Substitutions in a minibinder for a Bacillales RHS-family protein

The target is an RHS-family protein from Bacillales, possibly a single domain of it.

Target sequence: MTYKIGNVSKGQSKALEKVEKPDSKANVEGVYGQEAVAKGTVKGNKLKIEDFTKEILEAKPMNSPIPEKWYKKGGSISIENNGTWTYTNKSGTSVSYPNGYPDFTPFMHPNVKPVKIEVHSPKNNPKDFENTNKAARLTKDTDPPIIDIRRPPDGYTWHHHEDGKTMMLVDEDIHREFRHIGGQSKVNGKNK

Starting binder: QTEYEILEELELRARDLAAKYIKEQGLGGATEEDDPNLSHDIMPDQDEDDPNIFEVTALNRKSTELYSFEVNVKTKTVKEIPIQ

Backbone model:
């Protein structure tokens, strides 16, 4: 089977690079931004699959994993009182969806800050990648290095922020695992 | 083209084939004017053994009806299958 949720071995290694090995991080409520780089932070009430009523599913974040499939893979979902969903995979890695959009900040490459570009296409446009790599001042000699200026650095992808212009360099396995391609996004609404 | 980029291209094809099937078959009352890519959350899941085959799951955002399809992106065929 070639569909790998998050290509776990590769994505988990990159996520853990920024934080020490998982240990007793039970008291991470005050430092969740830093601790979230490796695993993310879980808040809210953990649900059982039978708790997903029609009303809850209507509020599901767009392009987030479908709960039935997520639970079958050993994942779990928590929802805060403010309505923020958090998906946790079976390895304990979590991504939260404030305002219905995934917050990949904990999984960004440590050396690359978000950059703003003029977006030409909603997804995987080589021109947008080229513009983004240049705006981030990435070259073949930087960390991370660029092999092809029209592609993201190896092991990463350029995540389109919901504001429609900010790009974040995010671990590609985490990005894939927690955000699937289906559904309408702000940037995808123009074609068809 | 990276392994990730190739997979994303195939996923898009699988998603769009499932969306077309939903519309053509009128699933959940869909009509030719509807766009299932807007009304559903559609998750393609590539088969472990055949890179051209996907299990595509579609969740209607309003009704919360859940469909599953076997999609072959090479032959462009879609078959509704039982959930799990």
């Amino acid at each position: 089977m070639t569909y790998k949720i998050g290509n776990v071995s590769k994505g988990q290694s990159k996520a853990l690079e920024k934080v020490e090995k998982p240990d007793s991080k039970a008291n991470v409520e005050g430092v969740y931004g830093q601790e979230a780089v490796a695993k993310g932070t879980v808040k809210g009430n953990k649900l059982k699959i039978e708790d997903f009523t029609k009303e809850i599913l209507e509020a599901k974040p767009m392009n987030s994993p479908i709960p039935e499939k997520w639970y079958k893979k050993g994942g779990s979902i928590s929802i805060e009182n403010n309505g923020t969903w958090t998906y946790t995979n079976k390895s304990g890695t979590s991504v939260s969806y404030p305002n219905g959009y995934p917050d990949f900040t904990p999984f960004m490459h440590p050396n690359v800050k978000p950059v703003k570009i003029e977006v030409h296409s909603p997804k995987n446009n080589p021109k947008d990648f080229e513009n983004t790599n240049k705006a981030a001042r990435l070259t073949k000699d930087t960390d991370p290095p660029i092999i092809d200026i029209r592609r993201p650095p190896d092991g990463y992808t350029w995540h389109h922020h919901e504001d429609g212009k900010t790009m974040m360099l995010v671990d590609e396995d985490i990005h894939r695992e927690f955000r699937h391609i289906g559904g309408q996004s702000k940037v995808n609404g123009k074609n068809k | 083209q990276t392994e990730y980029e190739i997979l994303e291209e195939l996923e898009l094809r699988a998603r769009d084939l499932a969306a077309k099937y939903i519309k053509e078959q009128g699933l959940g009352g869909a009509t030719e004017e509807d766009d299932p890519n807007l009304s559903h959350d559609i998750m393609p899941d590539q088969d472990e053994d055949d890179p051209n085959i996907f299990e595509v799951t579609a969740l209607n955002r309003k009704s919360t009806e859940l469909y599953s399809f076997e999609v072959n992106v090479k032959t462009k065929t879609v078959k509704e299958i039982p959930i799990q």

Nothing here comes from an assay: the structures and all effects on binding are a model's predictions.

How does the starting binder respond to p.Gln46Met, p.Leu59His and p.Thr64Asp? Predicted affinity falls sharply, and the model cannot place the candidate reliably. Binder Gln46 has no lasting contact to lose, but Leu59 originally rests on target Lys60 and Ile66, and Thr64 on target Lys54 and Leu57. More polar side chains may suit these partly greasy surfaces poorly.

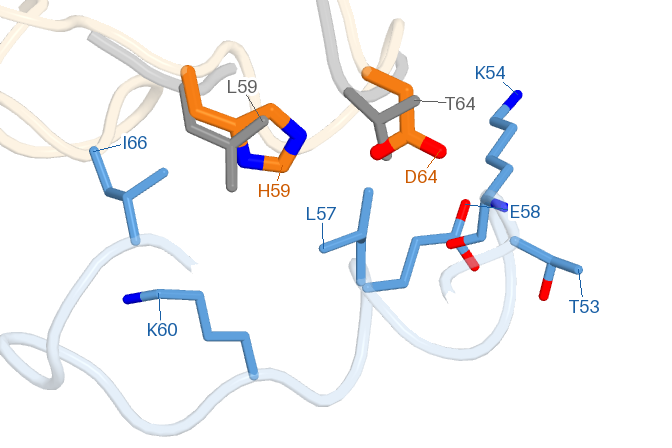
Substitutions p.Leu59His and p.Thr64Asp are overlaid on the earlier pose, with old side chains gray, new ones orange and target residues, including Lys54, Leu57, Lys60 and Ile66, blue. In every panel, a dashed line is a polar contact in that particular model; the text follows the consensus of the predictions, so the two can differ.

What happens with p.Asn37Tyr, p.Met43Phe and p.Gln46Trp? They are expected to hurt. In the binder's first strand, Met43 touches target Ile66 and His180, whereas Phe43 spreads over target Asn63 through Ile66 and Arg179. The new Tyr37 reaches target Lys192, and Trp46 meets target Ile5 and Gly6. However, the binder shifts and its Leu12 leaves target Ile181, so the rings may gain contacts at the expense of the original fit.

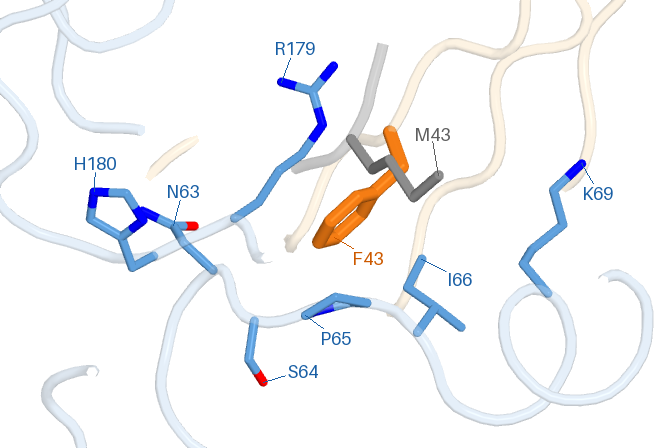
Substitution p.Met43Phe is shown with target Asn63, Ser64, Pro65, Ile66, Arg179 and His180.

What about p.Gln1Asp, p.Tyr4Gln and p.Glu48Phe? This is a much poorer predicted binder, with no dependable pose. Of the three original residues, only Tyr4, in the first helix, makes substantial contact, lying against target Glu172 and Arg176. Glutamine may offer too little nonpolar surface there.

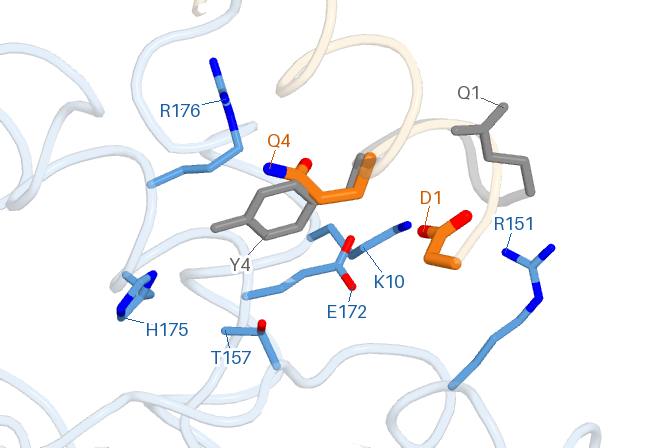
Substitutions p.Tyr4Gln and p.Gln1Asp are overlaid on the earlier pose near target Arg151, Glu172 and Arg176.

Where do p.Gln1Gly, p.Leu38Ser and p.Thr57His take the design? By the model, it becomes far less likely to bind. Binder position 57, in the second strand, trades packing on target Ile66 for a hydrogen bond to target Lys69, and the Gly1 backbone bonds to target Glu172. The binder moves, pulling Thr64 and Leu66 in its third strand off target Lys54, Leu57 and Glu68. The new bonds apparently cannot repay that lost packing.

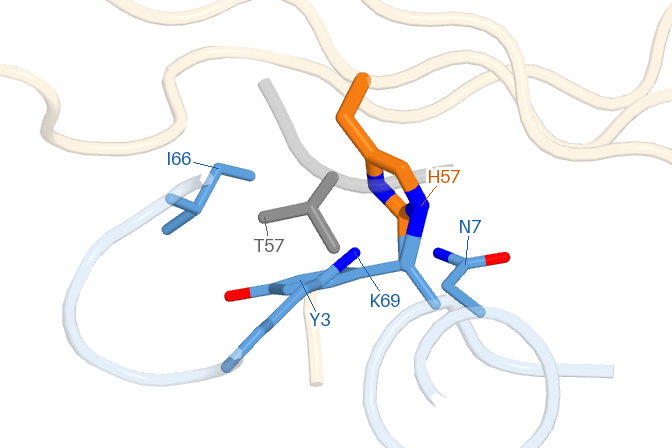
Substitution p.Thr57His is shown with target Ile66 and Lys69.

How do p.Tyr4Ile, p.Arg13Trp and p.Arg15His fare in the first helix? Predicted affinity rises, and this candidate becomes the current lead. Ile4 keeps tyrosine's contact with target Glu172 but releases target Arg176, which gains a salt bridge to binder Glu8. His15 sits on target Gly182 as arginine did, and position 13 makes no sustained contact either way. The added bridge and the removal of two positive charges facing a lysine-rich protein may help, but no substitution can be credited alone.

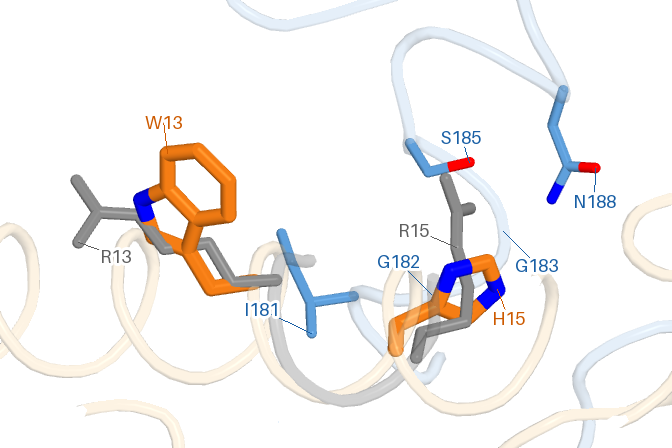
Substitutions p.Arg15His and p.Arg13Trp are shown with target Ile181, Gly182 and Gly183.

What do p.Leu12Val, p.Asp35Pro and p.Arg61Met do to the current lead? They are predicted to be very damaging. The shorter Val12 loses leucine's contact with target Ile181, and loop position 61 moves from target Met62 to Ser185 and Lys186. Position 35 stays out of contact. In the altered pose, salt bridges from binder Glu5 to target Arg151 and from binder Asp45 to target Lys73 break, suggesting widespread disruption.

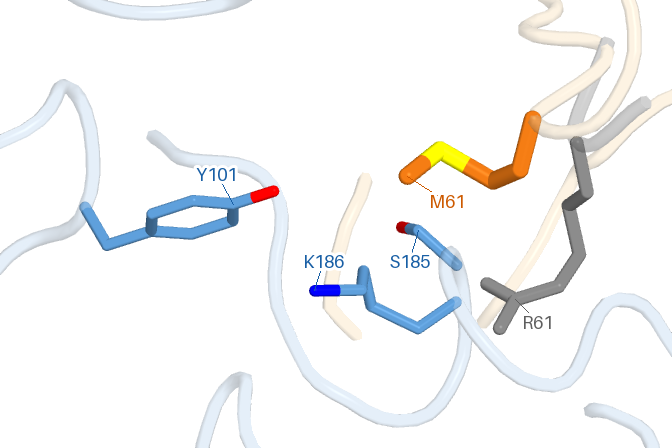
Substitution p.Arg61Met is shown near target Tyr101, Ser185 and Lys186, with the old binder overlaid on the new pose.

What follows from p.Glu5Phe, p.His15Pro and p.Lys62Glu? Predicted affinity drops steeply, and no convincing complex emerges. Phenylalanine cannot replace the salt bridge from binder Glu5 to target Arg151, and proline may distort the helix where it meets target Gly182. Binder Lys62 bonds to target Lys54 through its backbone, so the effect of reversing its charge is harder to judge.

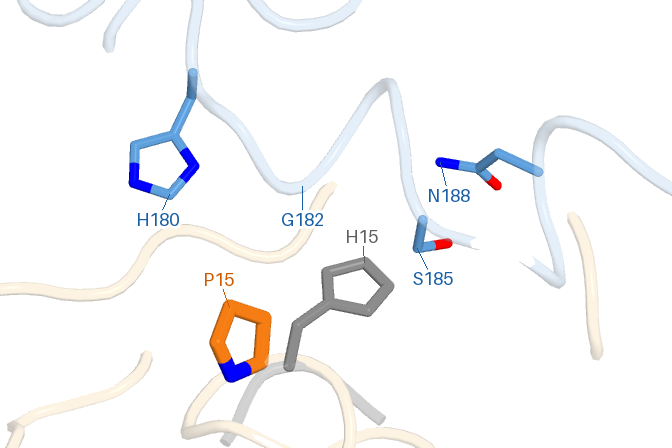
Substitution p.His15Pro is overlaid on the earlier pose near target His180 and Gly182.

How does the model treat p.Glu8Asp, p.Asp16Glu and p.Asp41Val? It expects them to hurt badly and leaves the pose uncertain. Valine removes the carboxylate with which binder Asp41 pairs with target Lys60 and bonds to the backbone of target Asn63. Asp8 retains its charge but may be too short to reach target Arg176. Binder Asp16 only grazes the target to begin with.

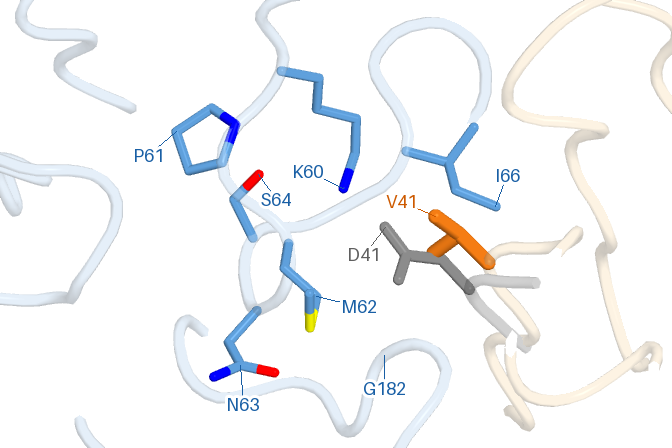
Substitution p.Asp41Val is shown with target Lys60, Met62 and Asn63.

What is the effect of p.Glu8His, p.Glu11Leu and p.Ile42Phe? The candidate is much less likely to bind, according to the model, which settles on no clear placement. Binder Glu8 and Glu11 both form salt bridges with target Arg176 in the current lead, and neither replacement is acidic. That loss is a plausible cause, though the bulkier Phe42, where isoleucine just brushes target His180, could contribute.

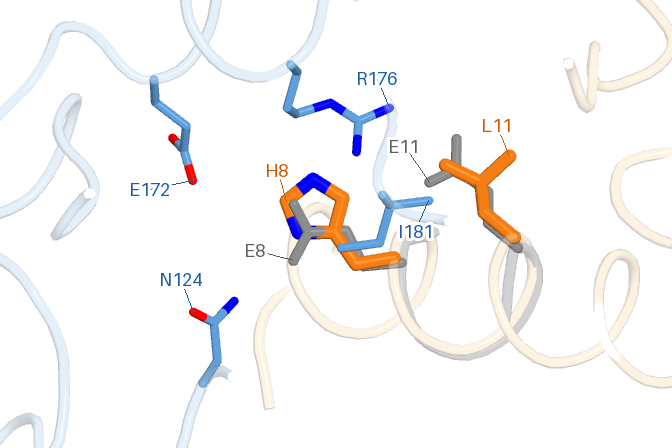
Substitutions p.Glu8His and p.Glu11Leu are overlaid on the earlier pose near target Glu172, Arg176 and Ile181.

How do p.Lys62Arg, p.Thr64Ala and p.Leu66His compare? They give a poorer predicted binder. Ala64 still meets target Lys54 and Leu57, and His66 still meets target Glu68, but position 62 loses its backbone bond to target Lys54. The pose changes, and binder Asp41 gains a bond to target His180. These mixed changes do not clearly explain the decline.

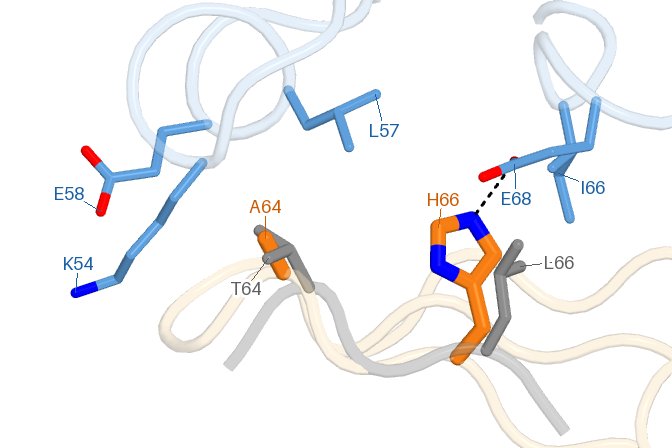
Substitutions p.Thr64Ala and p.Leu66His are shown with target Lys54, Leu57 and Glu68.

What comes of p.Gln1Glu, p.Glu11Asn and p.Thr57Asp? Predicted affinity falls a long way, with no trustworthy pose to inspect. Neutral Asn11 cannot form a salt bridge with target Arg176. Binder Thr57 nestles against target Ile66 and Lys69, and although aspartate might complement the lysine, it would probably sit poorly against the isoleucine.

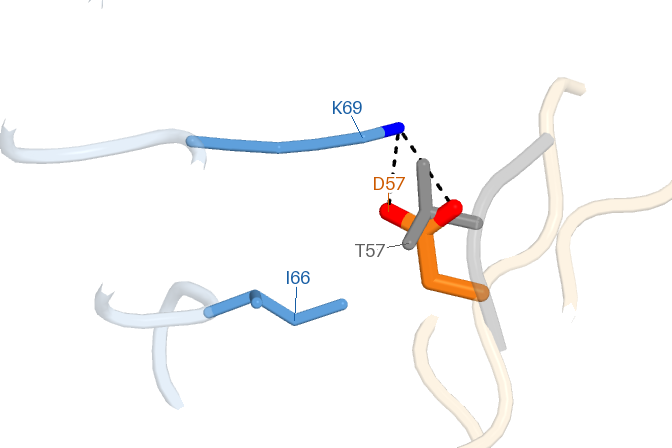
Substitution p.Thr57Asp is shown with target Ile66 and Lys69.

Which way do p.Glu5Gly, p.Leu12Ile and p.Met43Ala move the prediction? They are predicted to be damaging. Ile12 preserves contact with target Ile181, but Gly5 gives up the bridge to target Arg151, and Ala43 loses target Pro65 while keeping Ile66 and His180. Bridges from binder Glu8 to target Arg176 and from binder Glu55 to target Lys69 also disappear, so weaker charge pairing is a likely contributor.

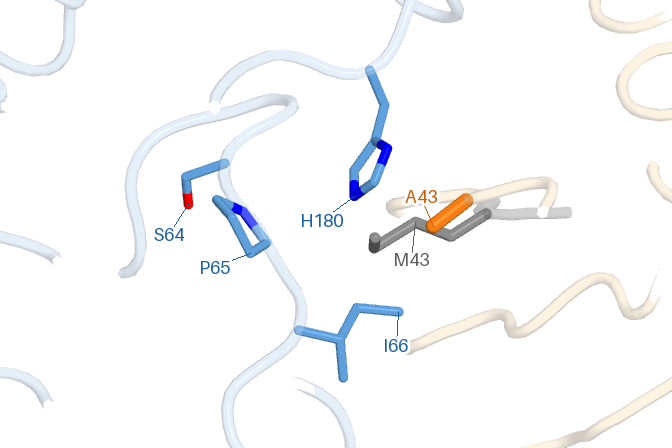
Substitution p.Met43Ala is shown with target Ser64, Pro65, Ile66 and His180.

What results from p.Gln1Tyr, p.Glu5Gln and p.Glu55Asp? The model finds binding less likely. Tyr1 now leans on target Arg151, but neutral Gln5 hardly reaches it. Asp55 bonds to target Lys69 through its own backbone, where glutamate made a salt bridge. The repositioned binder picks up other contacts, including one from its Ile42 backbone to target His180, yet these seem not to offset two lost ion pairs.

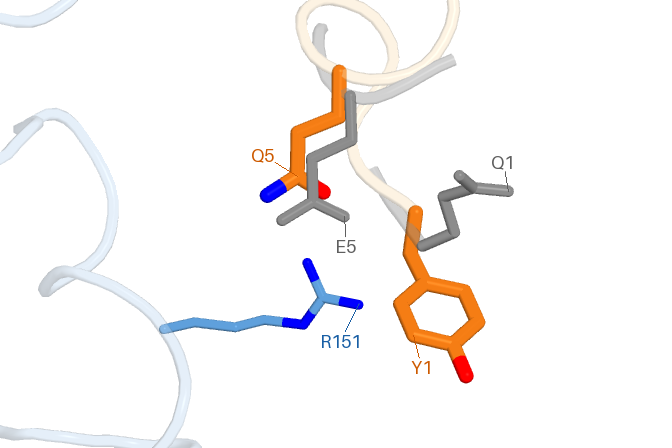
Substitutions p.Glu5Gln and p.Gln1Tyr are shown with target Arg151.

How does a candidate with p.Thr2Lys, p.Ala58Glu and p.Arg61Lys perform? It is a far poorer predicted binder. Lys2 lies against target Arg151, and Lys61 leaves target Met62 for Lys60, bonding to its backbone, so both sit beside like charges. Glu58 loses alanine's faint touch on target Ile66. As the binder shifts, its Asp41 also releases the backbone of target Asn63. Repulsion may play a part.

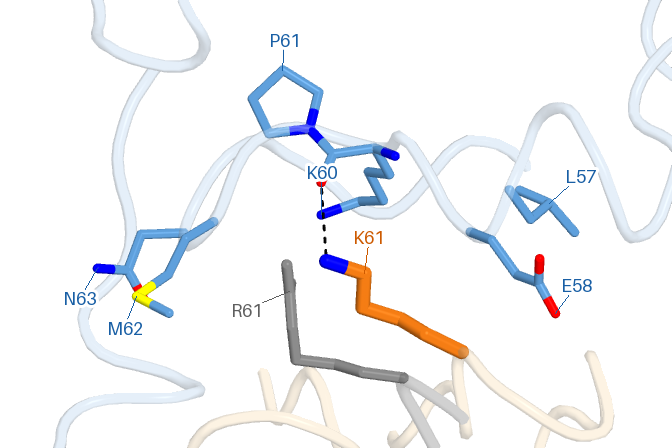
Substitution p.Arg61Lys is shown with target Lys60, Pro61 and Met62.

And what of p.Asp16Asn, p.Glu33Lys and p.Met43Gln? They are expected to help, and this candidate becomes the current lead. Gln43 keeps methionine's packing on target Ile66 and His180, gives up Pro65, and adds a hydrogen bond to the Ile66 backbone. Positions 16 and 33 have little or no contact. The pose adjusts so that binder Asp41 and the Ile42 backbone bond to target His180, while Asp41 leaves target Asn63 and binder Leu59 leaves target Ile66. Glutamine's combination of reach and polarity is an appealing explanation, though it is not tested alone.

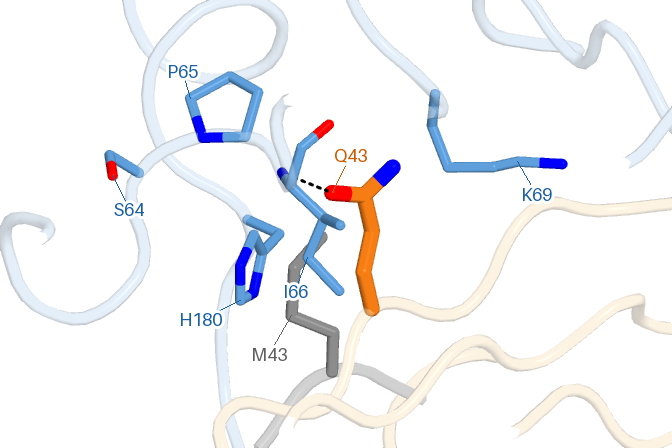
Substitution p.Met43Gln is shown with target Pro65, Ile66 and His180.

That candidate is the best overall, a far better predicted binder than the start, with a confidently modelled interface. It carries p.Tyr4Ile, p.Arg13Trp, p.Arg15His, p.Asp16Asn, p.Glu33Lys and p.Met43Gln.

Final binder: QTEIEILEELELWAHNLAAKYIKEQGLGGATEKDDPNLSHDIQPDQDEDDPNIFEVTALNRKSTELYSFEVNVKTKTVKEIPIQ

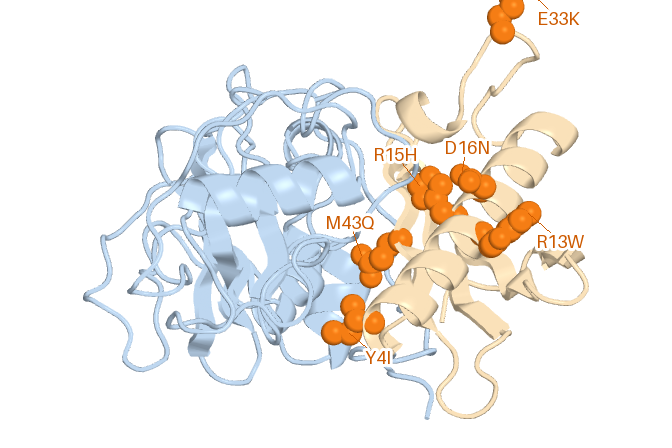
The final complex shows the target in pale blue, the binder in pale orange and side chains that differ from the start as orange spheres.

What does this target want from a binder? With the caveat that substitutions always come in groups, the predictions favor acids that reach its basic residues: binder Glu5 for target Arg151, Glu8 and Glu11 for Arg176, Asp41 for Lys60, and Glu55 for Lys69.

They also favor moderately sized packing groups: binder Ile4 on target Glu172, His15 on Gly182 and Gly183, Thr57 on Ile66 and Lys69, Thr64 on Lys54 and Leu57, and Leu66 on Glu68. Binder position 43 appears to suit a long, neutral hydrogen bonder such as glutamine, beside the bonds from positions 41 and 42 to target His180. In the binder's loop, keep Arg61 against target Met62 and the Lys62 backbone bonded to target Lys54.

The predictions argue against removing or shortening those acids, placing charges at binder positions 57 and 64, putting proline in the first helix, and adding aromatic bulk at positions 42 and 43. New contacts offer little assurance when they displace established ones.